# Designing a nanobody against a bacterial sulfurtransferase

The target is a bacterial sulfurtransferase: MKAWDAAGFPLERIGQMSVHELNARKASLQIIDVRSPGEWKKGHVPGAQHIFVPELAKRMAELDRNKPTAVYCGSGYRASIATSILKPQGFTDLWNVPGSWEAWKKAKLPVEGVDSK

The starting nanobody, numbered sequentially along its chain, is: QVQLQESGGGSVQAGGSLRLSCVASGSEGPFYAMDWYRQAPGKQRELVAGIFHSGNTSYGDFVKGRFTISRDNAKNTVYLQMDSLKPEDTAVYYCAAYGMGPSFLFGFYWGHGTQVTVSS

Here is the predicted structure of the unmutated complex.
Amino acid sequence: MKAWDAAGFPLERIGQMSVHELNARKASLQIIDVRSPGEWKKGHVPGAQHIFVPELAKRMAELDRNKPTAVYCGSGYRASIATSILKPQGFTDLWNVPGSWEAWKKAKLPVEGVDSK
Amino acid sequence: QVQLQESGGGSVQAGGSLRLSCVASGSEGPFYAMDWYRQAPGKQRELVAGIFHSGNTSYGDFVKGRFTISRDNAKNTVYLQMDSLKPEDTAVYYCAAYGMGPSFLFGFYWGHGTQVTVSS
């Protein structure tokens, strides 16, 4: 009760996956990018699905709750909100990505969706 | 019903400061997260800053230490202190909150926005 109330979320009950592990496993994971549309358009993790975090509760039906699922945002803030939405809804194999998009870019991992237009 | 009301917007010269406030009402408990987003003409809405009920904060990359988010949990109010303002900060600033609404359902709630204009 107290631990998740302090942060508002049950942080220690989900898996942690480095950006390198995410990159190695990305073809087998349901990957959710919860950043803004503008952030998405500037590049994202290959194979990710875009659901802006304020829309997640009503767009959750687009997701398979039985698939291993990794959630990322810019730095982790919005991903924490997203996992708090998904976990009670039966997503039992959830993964946070420490450092999120910032860590992905810092590691110079592959980027999809970058377009000059 | 949840209502978010922004205030503190206006026009300021580059290098100046503004303090935005947003008062939230109508929730069935505290809002777990309260955020500021912004949207400039022709641009997509982007996160400026967010703060959890616990006090933990997050900032958009473009902030670069110029803005400070804070909250007063007793008043259900979030603040954005904006210093060293640039013309590129010109946008409508929206308050958003994540929490339990009147129907005991978690959701994101949005304010109407307040205009910030930063001139040369």
């Amino acid at each position: 009760m107290k631990a998740w109330d302090a942060a508002g979320f049950p942080l220690e009950r989900i898996g942690q996956m480095s950006v390198h592990e995410l990159n190695a496993r990305k073809a087998s994971l349901q990957i959710i990018d919860v950043r803004s549309p503008g952030e998405w358009k500037k590049g994202h993790v290959p194979g990710a699905q875009h659901i802006f975090v304020p829309e997640l509760a009503k767009r959750m039906a687009e997701l398979d709750r039985n698939k291993p699922t990794a959630v990322y945002c810019g730095s982790g803030y919005r991903a924490s909100i997203a996992t708090s939405i998904l976990k009670p809804q039966g997503f039992t194999d959830l993964w946070n990505v420490p450092g999120s998009w910032e860590a992905w870019k810092k590691a110079k991992l592959p980027v999809e969706g970058v377009d000059s237009k | 019903q949840v209502q978010l009301q922004e205030s503190g917007g206006g026009s300021v010269q580059a290098g100046g400061s503004l303090r935005l406030s947003c008062v939230a009402s109508g929730s069935e408990g505290p809002f777990y997260a309260m955020d500021w987003y912004r949207q400039a003409p022709g641009k997509q809405r982007e996160l400026v800053a967010g703060i959890f009920h616990s006090g933990n904060t997050s900032y958009g990359d473009f902030v670069k230490g110029r803005f400070t988010i804070s909250r007063d949990n007793a008043k259900n109010t979030v603040y954005l202190q904006m210093d060293s303002l640039k013309p590129e900060d010109t946008a409508v600033y929206y308050c958003a909150a994540y929490g339990m609404g009147p129907s005991f359902l978690f959701g994101f709630y949005w304010g109407h926005g307040t205009q910030v204009t930063v001139s040369s």

All structures and binding outcomes here are computed predictions, and none comes from an experiment.

## The CDRs facing target Tyr77 and Ile81

Q: Is the D35T, I51K, F108Y variant something I'd regret ordering, binding-wise?

A: Probably; predicted binding gets far worse. In the starting binder, Asp35 of CDR1 and Ile51 of CDR2 hydrogen-bond to target Tyr77, the latter through its backbone. Phe108 of CDR3 rests on target Val53, Pro54 and Ile81. The variant has no reliable modelled placement. Losing the carboxylate or bringing a hydroxyl into the nonpolar patch could each hurt.

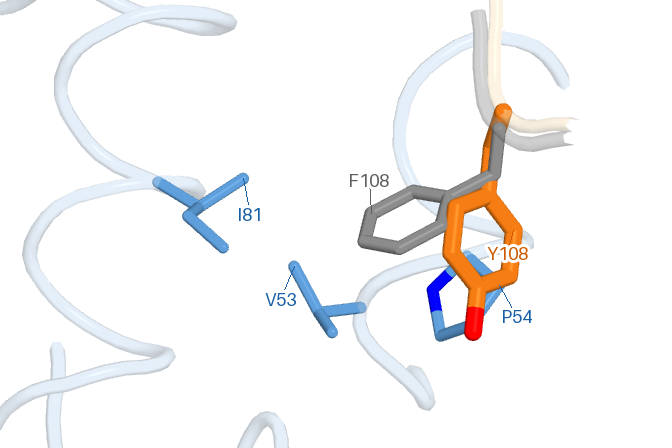
F108Y is overlaid on the starting pose near target Val53, Pro54 and Ile81, with the old side chain gray, the new one orange and target residues blue. The close-ups each come from a single predicted structure, whose polar contacts are dashed; some don't hold up in repeat predictions, and the text doesn't count them.

Q: Compared with the running best, does the A33R, F52S, F108I version have improved binding?

A: No, predicted binding declines sharply, and no dependable pose emerges. Binder Ala33, Phe52 and Phe108 all originally touch target Ile81, and binder Phe52 also meets target Tyr77. Adding a bulky charge while removing two rings plausibly spoils this hydrophobic fit.

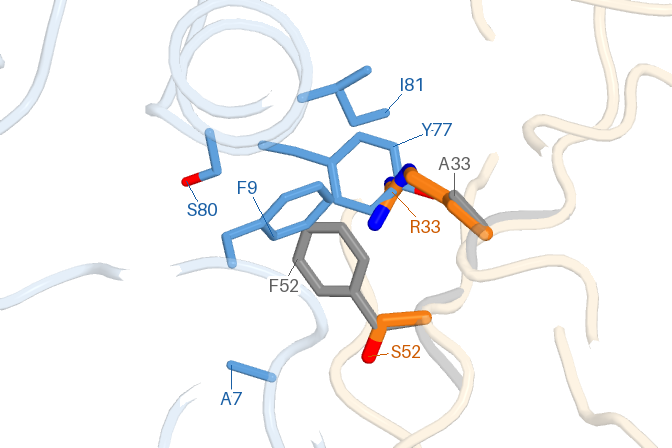
F52S and A33R are overlaid on the earlier pose near target Tyr77, Ser80 and Ile81.

Q: Would the binder bind better or worse after F52Y and S58Y?

A: Worse, according to the prediction. Both original CDR2 residues lie against target Tyr77. Two larger side chains may crowd that ring, but the variant's placement is too uncertain to tell.

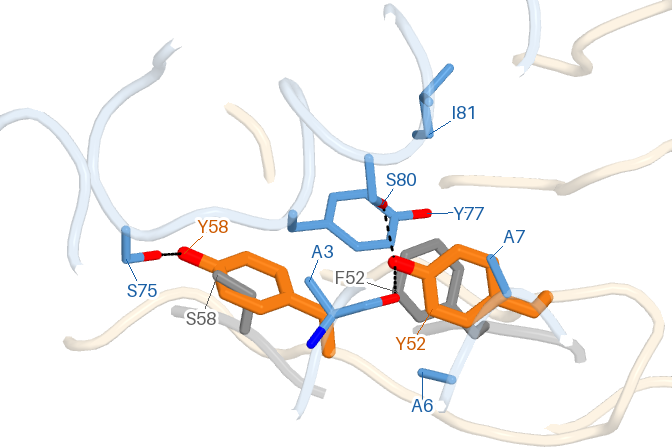
F52Y and S58Y are shown with target Ser75, Tyr77, Ser80 and Ile81.

Q: Are Y32D, S58G and L105I expected to increase affinity?

A: Yes, an increase is expected, and this becomes the running best. Binder positions 32 and 105 make no lasting target contact before or after, while Gly58 only grazes target Tyr77, where serine sat against it. Binder Phe52 gains contact with target Ser80. Hydrogen bonds disappear between binder Ser54 and the backbone of target Ala6, and between binder Tyr98 and target Ser84. Glycine may let CDR2 settle differently, but the contacts do not clearly explain the gain.

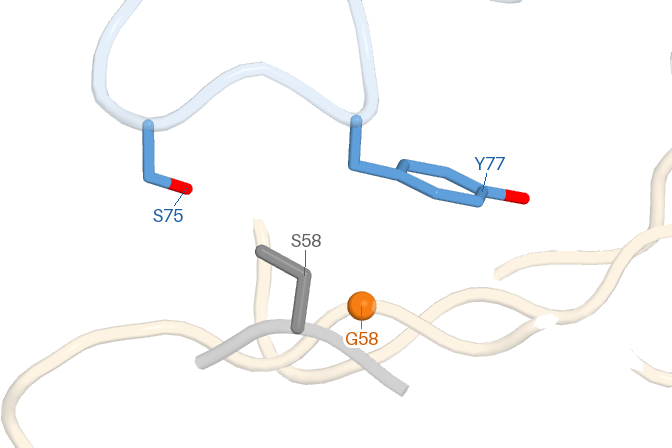
S58G is shown with target Ser75 and Tyr77.

Q: Which word fits the D35L, Y59V variant's binding: stronger or weaker?

A: Much weaker in the model, with no trustworthy pose. Binder Tyr59 has no regular target contact, so suspicion falls on position 35, where leucine cannot reproduce aspartate's hydrogen bond to target Tyr77. An indirect effect of Y59V remains possible.

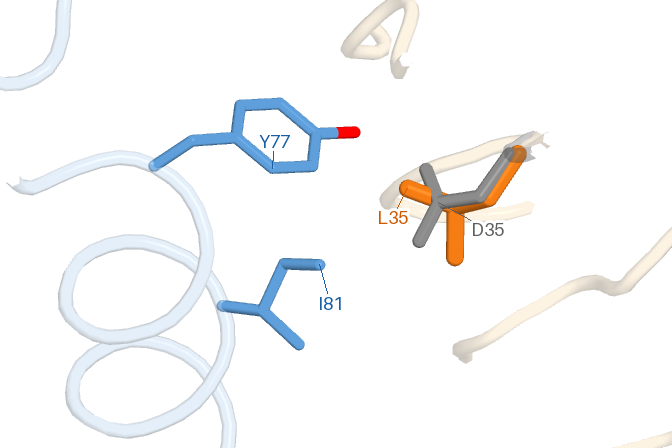
D35L is overlaid on the earlier pose beside target Tyr77 and Ile81.

Q: What is your best estimate: do Y98F and F108L strengthen, weaken or preserve binding?

A: They weaken it greatly, by this computed estimate. In the running best, Tyr98 of CDR3 leans on target Ile81 and Ile85, and binder Phe108 covers the neighbouring nonpolar patch. The new contacts are unresolved. Both replacements are hydrophobic, which suggests that oiliness alone is insufficient here.

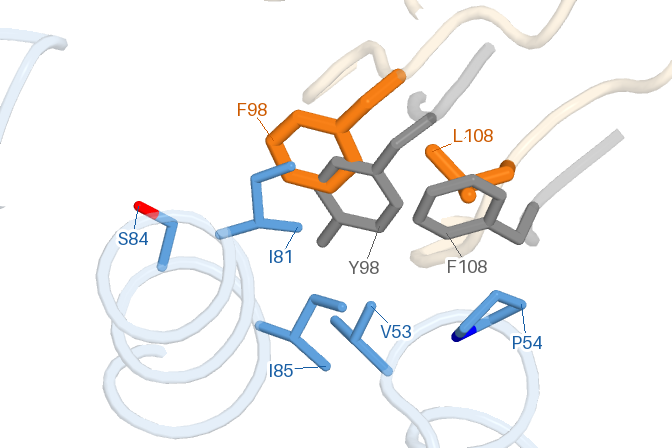
Y98F and F108L are shown with target Val53, Pro54, Ile81 and Ile85.

Q: Would I regret ordering F52D, S54T and F108I?

A: Probably; modelled binding is far worse and the pose is unsettled. Binder Ser54 has no stable contact left to lose. Likelier costs are the charge replacing binder Phe52 against target Tyr77, Ser80 and Ile81, and the missing ring at binder position 108.

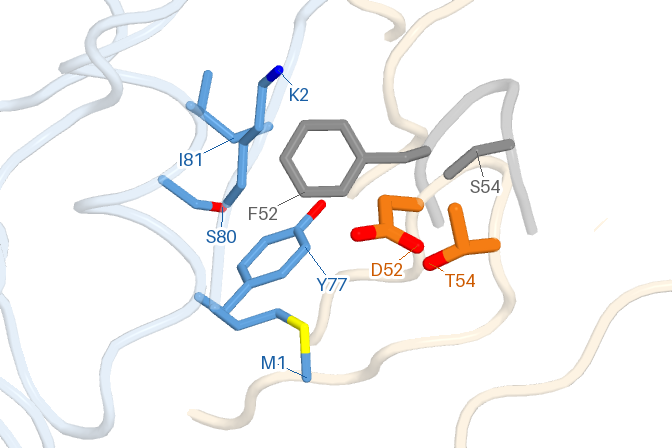
F52D and S54T are shown with target Tyr77, Ser80 and Ile81.

Q: Does the I51P, Y98N version improve on the running best's binding?

A: No, predicted binding declines steeply, without a convincing placement. Proline lacks an amide hydrogen and constrains the chain, so it may disrupt the backbone hydrogen bond from binder position 51 to target Tyr77. Polar asparagine also seems a poor partner for target Ile81 and Ile85.

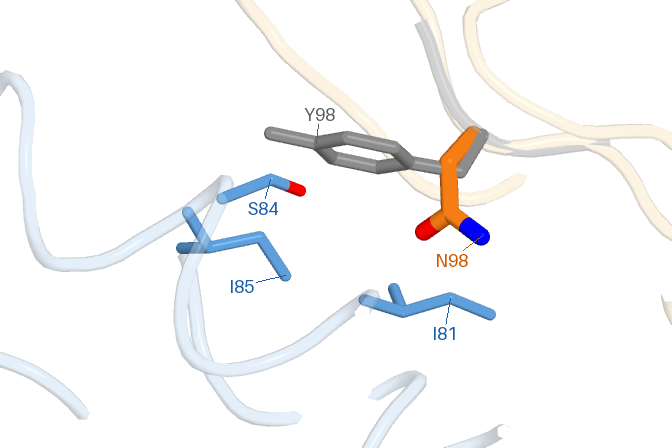
Y98N is overlaid on the earlier pose near target Ile81, Ser84 and Ile85.

Q: Would binding be better or worse after D35G and F108L?

A: Far worse, the model suggests, and it finds no firm pose. Glycine removes the side chain that bonds to target Tyr77, while leucine offers less surface to target Val53, Pro54 and Ile81. Either loss could be responsible.

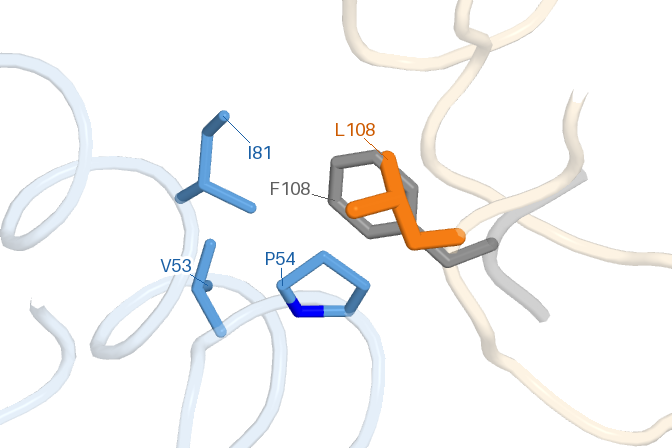
F108L is overlaid on the earlier pose against target Val53, Pro54 and Ile81.

Q: Are N56E, G58F and Y59H expected to raise affinity?

A: No; a decrease is expected. Binder Asn56 brushes target Lys2, Ala3 and Tyr77, whereas its glutamate replacement holds no consistent contact. Binder position 59 stays unengaged. The new Phe58 does lie against target Tyr77, so added contact need not help. Together with the S58Y variant, this hints that binder position 58 is better kept small.

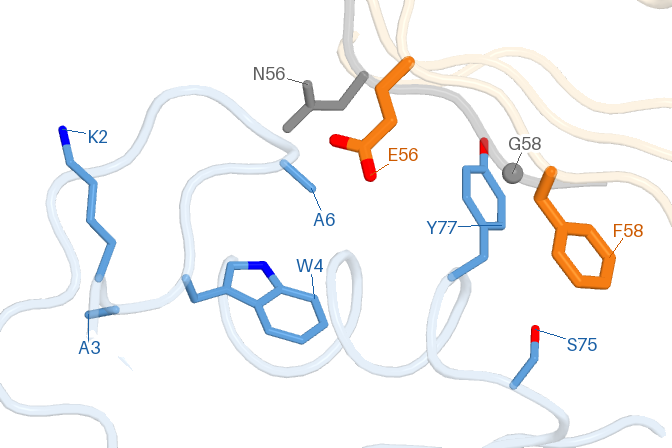
N56E and G58F are shown with target Lys2, Ala3 and Tyr77.

Q: Stronger or weaker: which describes binding with A33S and F108Y?

A: Far weaker, as computed. Each mutation adds a hydroxyl to a side chain touching target Ile81. Burying hydroxyls without hydrogen-bond partners is costly and could explain the result, although the variant cannot be placed reliably.

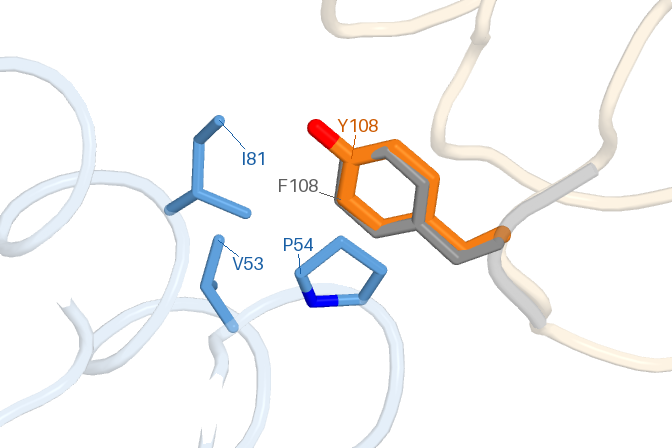
F108Y is shown with target Val53, Pro54 and Ile81.

## Along the target helix from Tyr77 to Ile85

Q: By your best estimate, do F52Q and Y98V strengthen, weaken or preserve binding?

A: They strengthen it greatly, by this prediction, and both join the running best. Binder Gln52 keeps the ring's contacts with target Tyr77 and Ile81 and adds a hydrogen bond to target Ser80. Binder Val98 still meets target Ile81 and Ile85.

Elsewhere, binder Tyr37 gains contact with target Pro54, and binder Phe106 and Phe108 reach target Ile85. Binder Ala33 and Gln44 lose their packing against target Ile81 and Gly38, respectively. Glutamine may satisfy a polar spot while the smaller valine lets CDR3 close in, but their contributions cannot be separated.

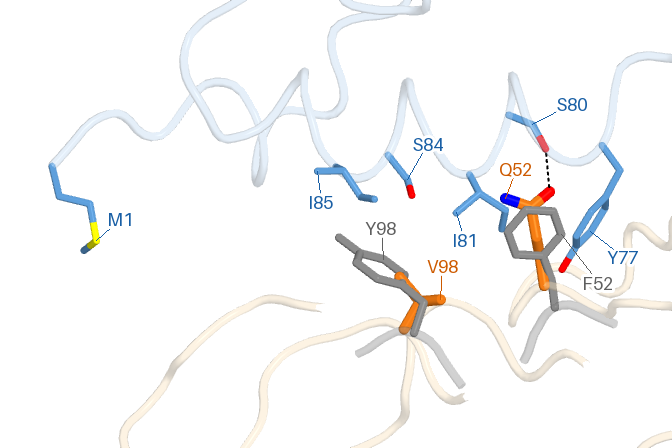
F52Q and Y98V are shown with target Tyr77, Ser80, Ile81 and Ile85.

Q: Is G50K, N56P, F108Y a variant I'd regret ordering?

A: Probably; predicted binding gets much worse, with no clear pose. Binder Gly50 and Asn56 both skim target Tyr77, and the asparagine also brushes target Ser80. Lysine may not fit, proline may distort CDR2, and tyrosine again brings a hydroxyl to a nonpolar patch.

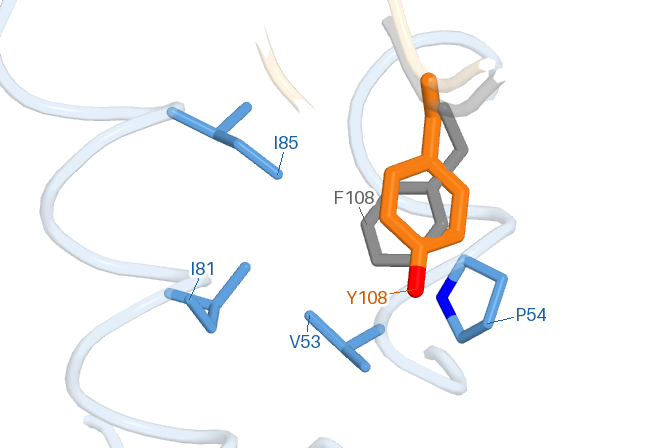
F108Y is overlaid on the earlier pose near target Val53, Pro54, Ile81 and Ile85.

Q: Against the running best, does the F104L, F106L version have improved binding?

A: Yes, predicted binding improves, and both CDR3 mutations are carried forward. Binder Leu104 lightly touches target Gln89, where phenylalanine had no persistent contact, and binder Leu106 retains the contact with target Ile85. Leucines may fit this end of the helix more easily, though such small contact changes explain little.

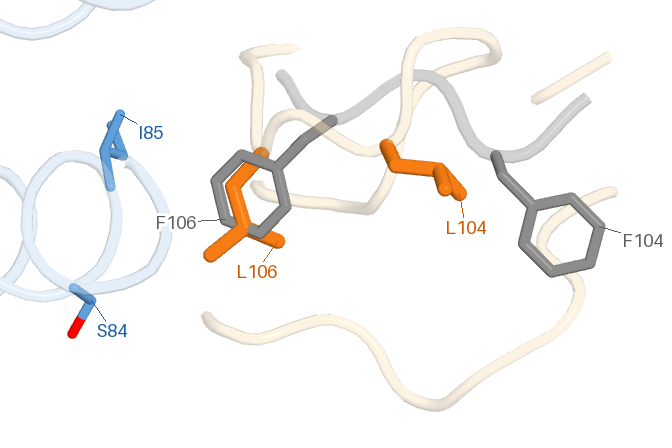
F106L and F104L are shown with target Ser84 and Ile85.

Q: Would the binder bind better or worse with G50R and L106H?

A: Much worse in the prediction, which leaves its position uncertain. Like lysine before it, arginine puts a long, charged side chain where glycine lies close to target Tyr77. Histidine is also more polar than leucine and probably suits target Ile85 less well.

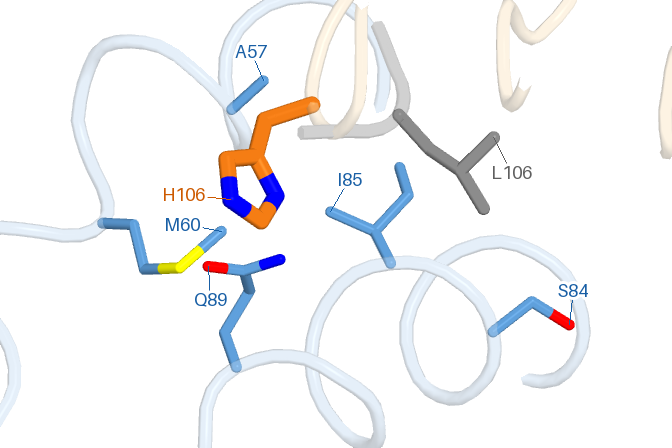
L106H is overlaid on the earlier pose near target Ala57, Met60, Ile85 and Gln89.

Q: Should F31I, L106Y and F108Y increase affinity?

A: No; a large decrease is expected. Binder position 31 remains without a regular partner, Tyr106 still meets target Ile85, and binder Tyr108 keeps target Val53, Pro54, Ile81 and Ile85. The contacts therefore do not explain the drop. One possibility is the cost of holding new hydroxyls against nonpolar side chains.

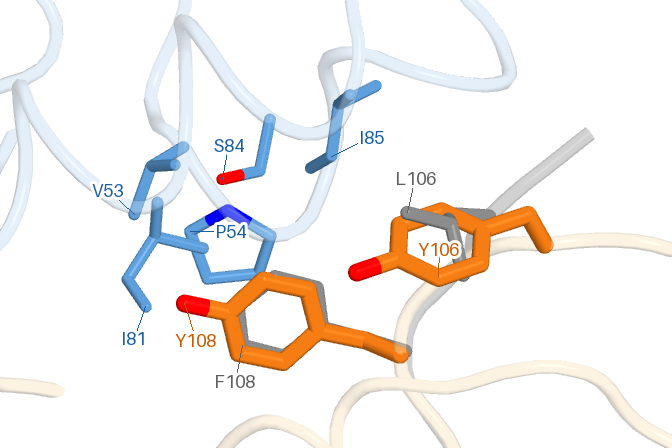
F108Y and L106Y are shown with target Val53, Pro54, Ile81 and Ile85.

Q: Which word suits the A33W, Q52L variant's binding: stronger or weaker?

A: Weaker, by a wide predicted margin and with no secure pose. Binder Ala33 just grazes target Tyr77 and Ile81, and tryptophan may overfill that space. Leucine cannot make the hydrogen bond between binder Gln52 and target Ser80.

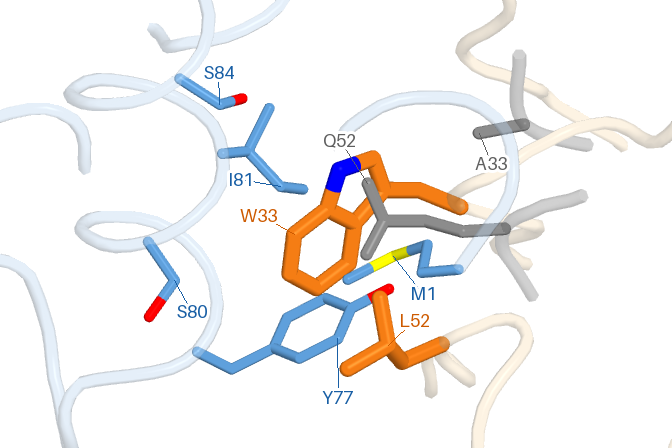
A33W and Q52L are shown with target Tyr77, Ser80 and Ile81.

Q: Would you estimate that Q52L and V98L strengthen, weaken or preserve binding?

A: They weaken it greatly, as modelled. Binder Leu52 keeps target Tyr77 but loses target Ile81 and the hydrogen bond to target Ser80. Binder Val98 only brushes target Ile81 in the running best, whereas leucine there presses on target Ile85. Binder Ala33 regains packing against target Ile81, but binder Phe108 loses target Val53. The missing bond and a shifted fit may both contribute.

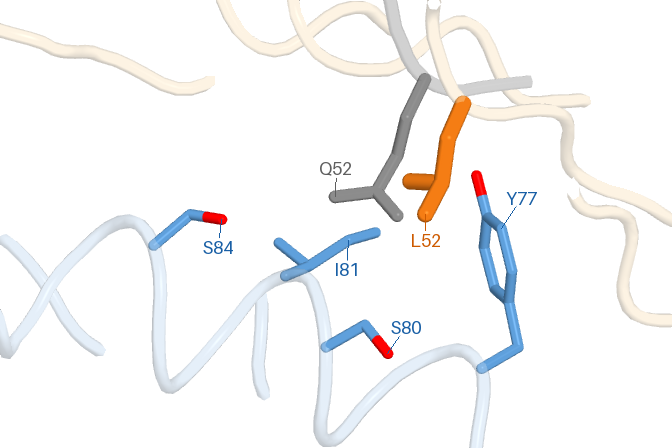
Q52L is shown with target Tyr77, Ser80, Ile81 and Ser84.

Q: Binding-wise, would I regret ordering I51L, G107K and F108S?

A: Probably; computed binding is far worse, and no reliable pose is found. Serine gives up the broad nonpolar surface of binder Phe108, and lysine adds bulk where binder Gly107 skims target Ala57. Leucine could in principle preserve binder Ile51's backbone bond to target Tyr77, making the CDR3 mutations the likelier causes.

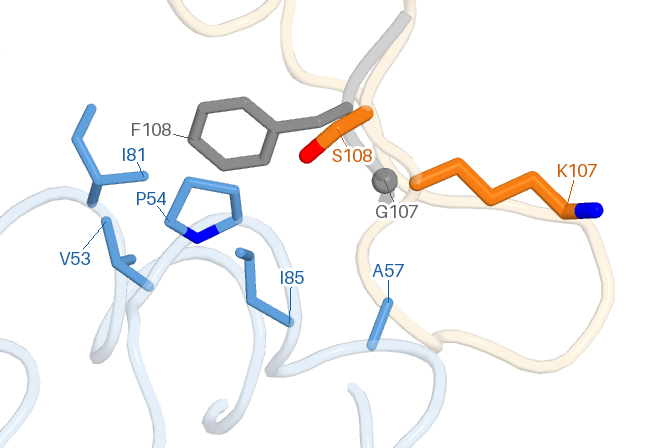
F108S and G107K are overlaid on the earlier pose near target Val53, Pro54, Ala57, Ile81 and Ile85.

## The whole interface

The overall best carries Y32D, F52Q, S58G, Y98V, F104L, L105I and F106L. Its interface is confidently modelled, and it is predicted to bind far better than the start.

Its sequence is: QVQLQESGGGSVQAGGSLRLSCVASGSEGPFDAMDWYRQAPGKQRELVAGIQHSGNTGYGDFVKGRFTISRDNAKNTVYLQMDSLKPEDTAVYYCAAVGMGPSLILGFYWGHGTQVTVSS

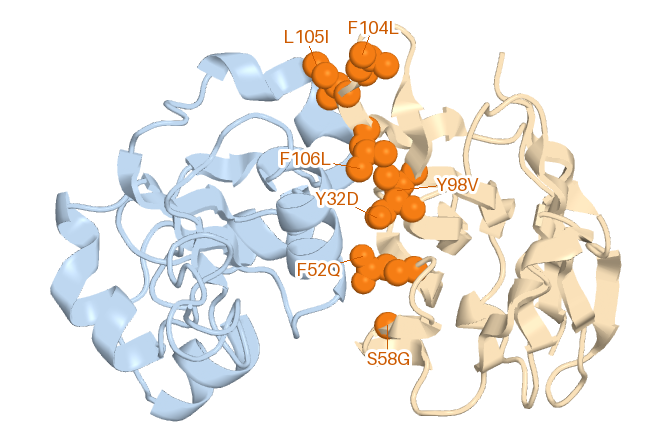
The final complex shows the target in pale blue and the binder in pale orange, with side chains that differ from the start as orange spheres.

Every variant combines mutations, so preferences at single positions are inferences. Around target Tyr77, the predictions favor well-placed hydrogen bonds from binder Asp35 and the backbone of binder Ile51. At binder position 52 they favor glutamine, which lies against target Tyr77 and Ile81 while bonding to target Ser80. Small residues appear to suit nearby binder positions 33, 50 and 58.

Over target Val53, Pro54, Ile81 and Ile85, the predictions favor nonpolar side chains of particular sizes: binder Phe108 spanning the patch, with compact Val98 and aliphatic Leu106 alongside. At the edge, binder Ile105 rests against target Gln89.

The binder's framework also carries contacts, though no variant tests them. Its Tyr37 and Trp110 meet target Pro54, with the tyrosine also touching target Phe52. Its Leu47 lies on target Tyr77 and Arg78, and its Gln44 meets target Pro37 and bonds to the backbone of target Gly38.

Within the binder, the predictions argue against losing Asp35, adding bulk at 33 or 58, placing long positive side chains at 50, swapping Gln52 for leucine, or putting polar rings at 106. Most consistently, they favor keeping Phe108: every variant that replaces it, even with tyrosine, is predicted to bind far worse.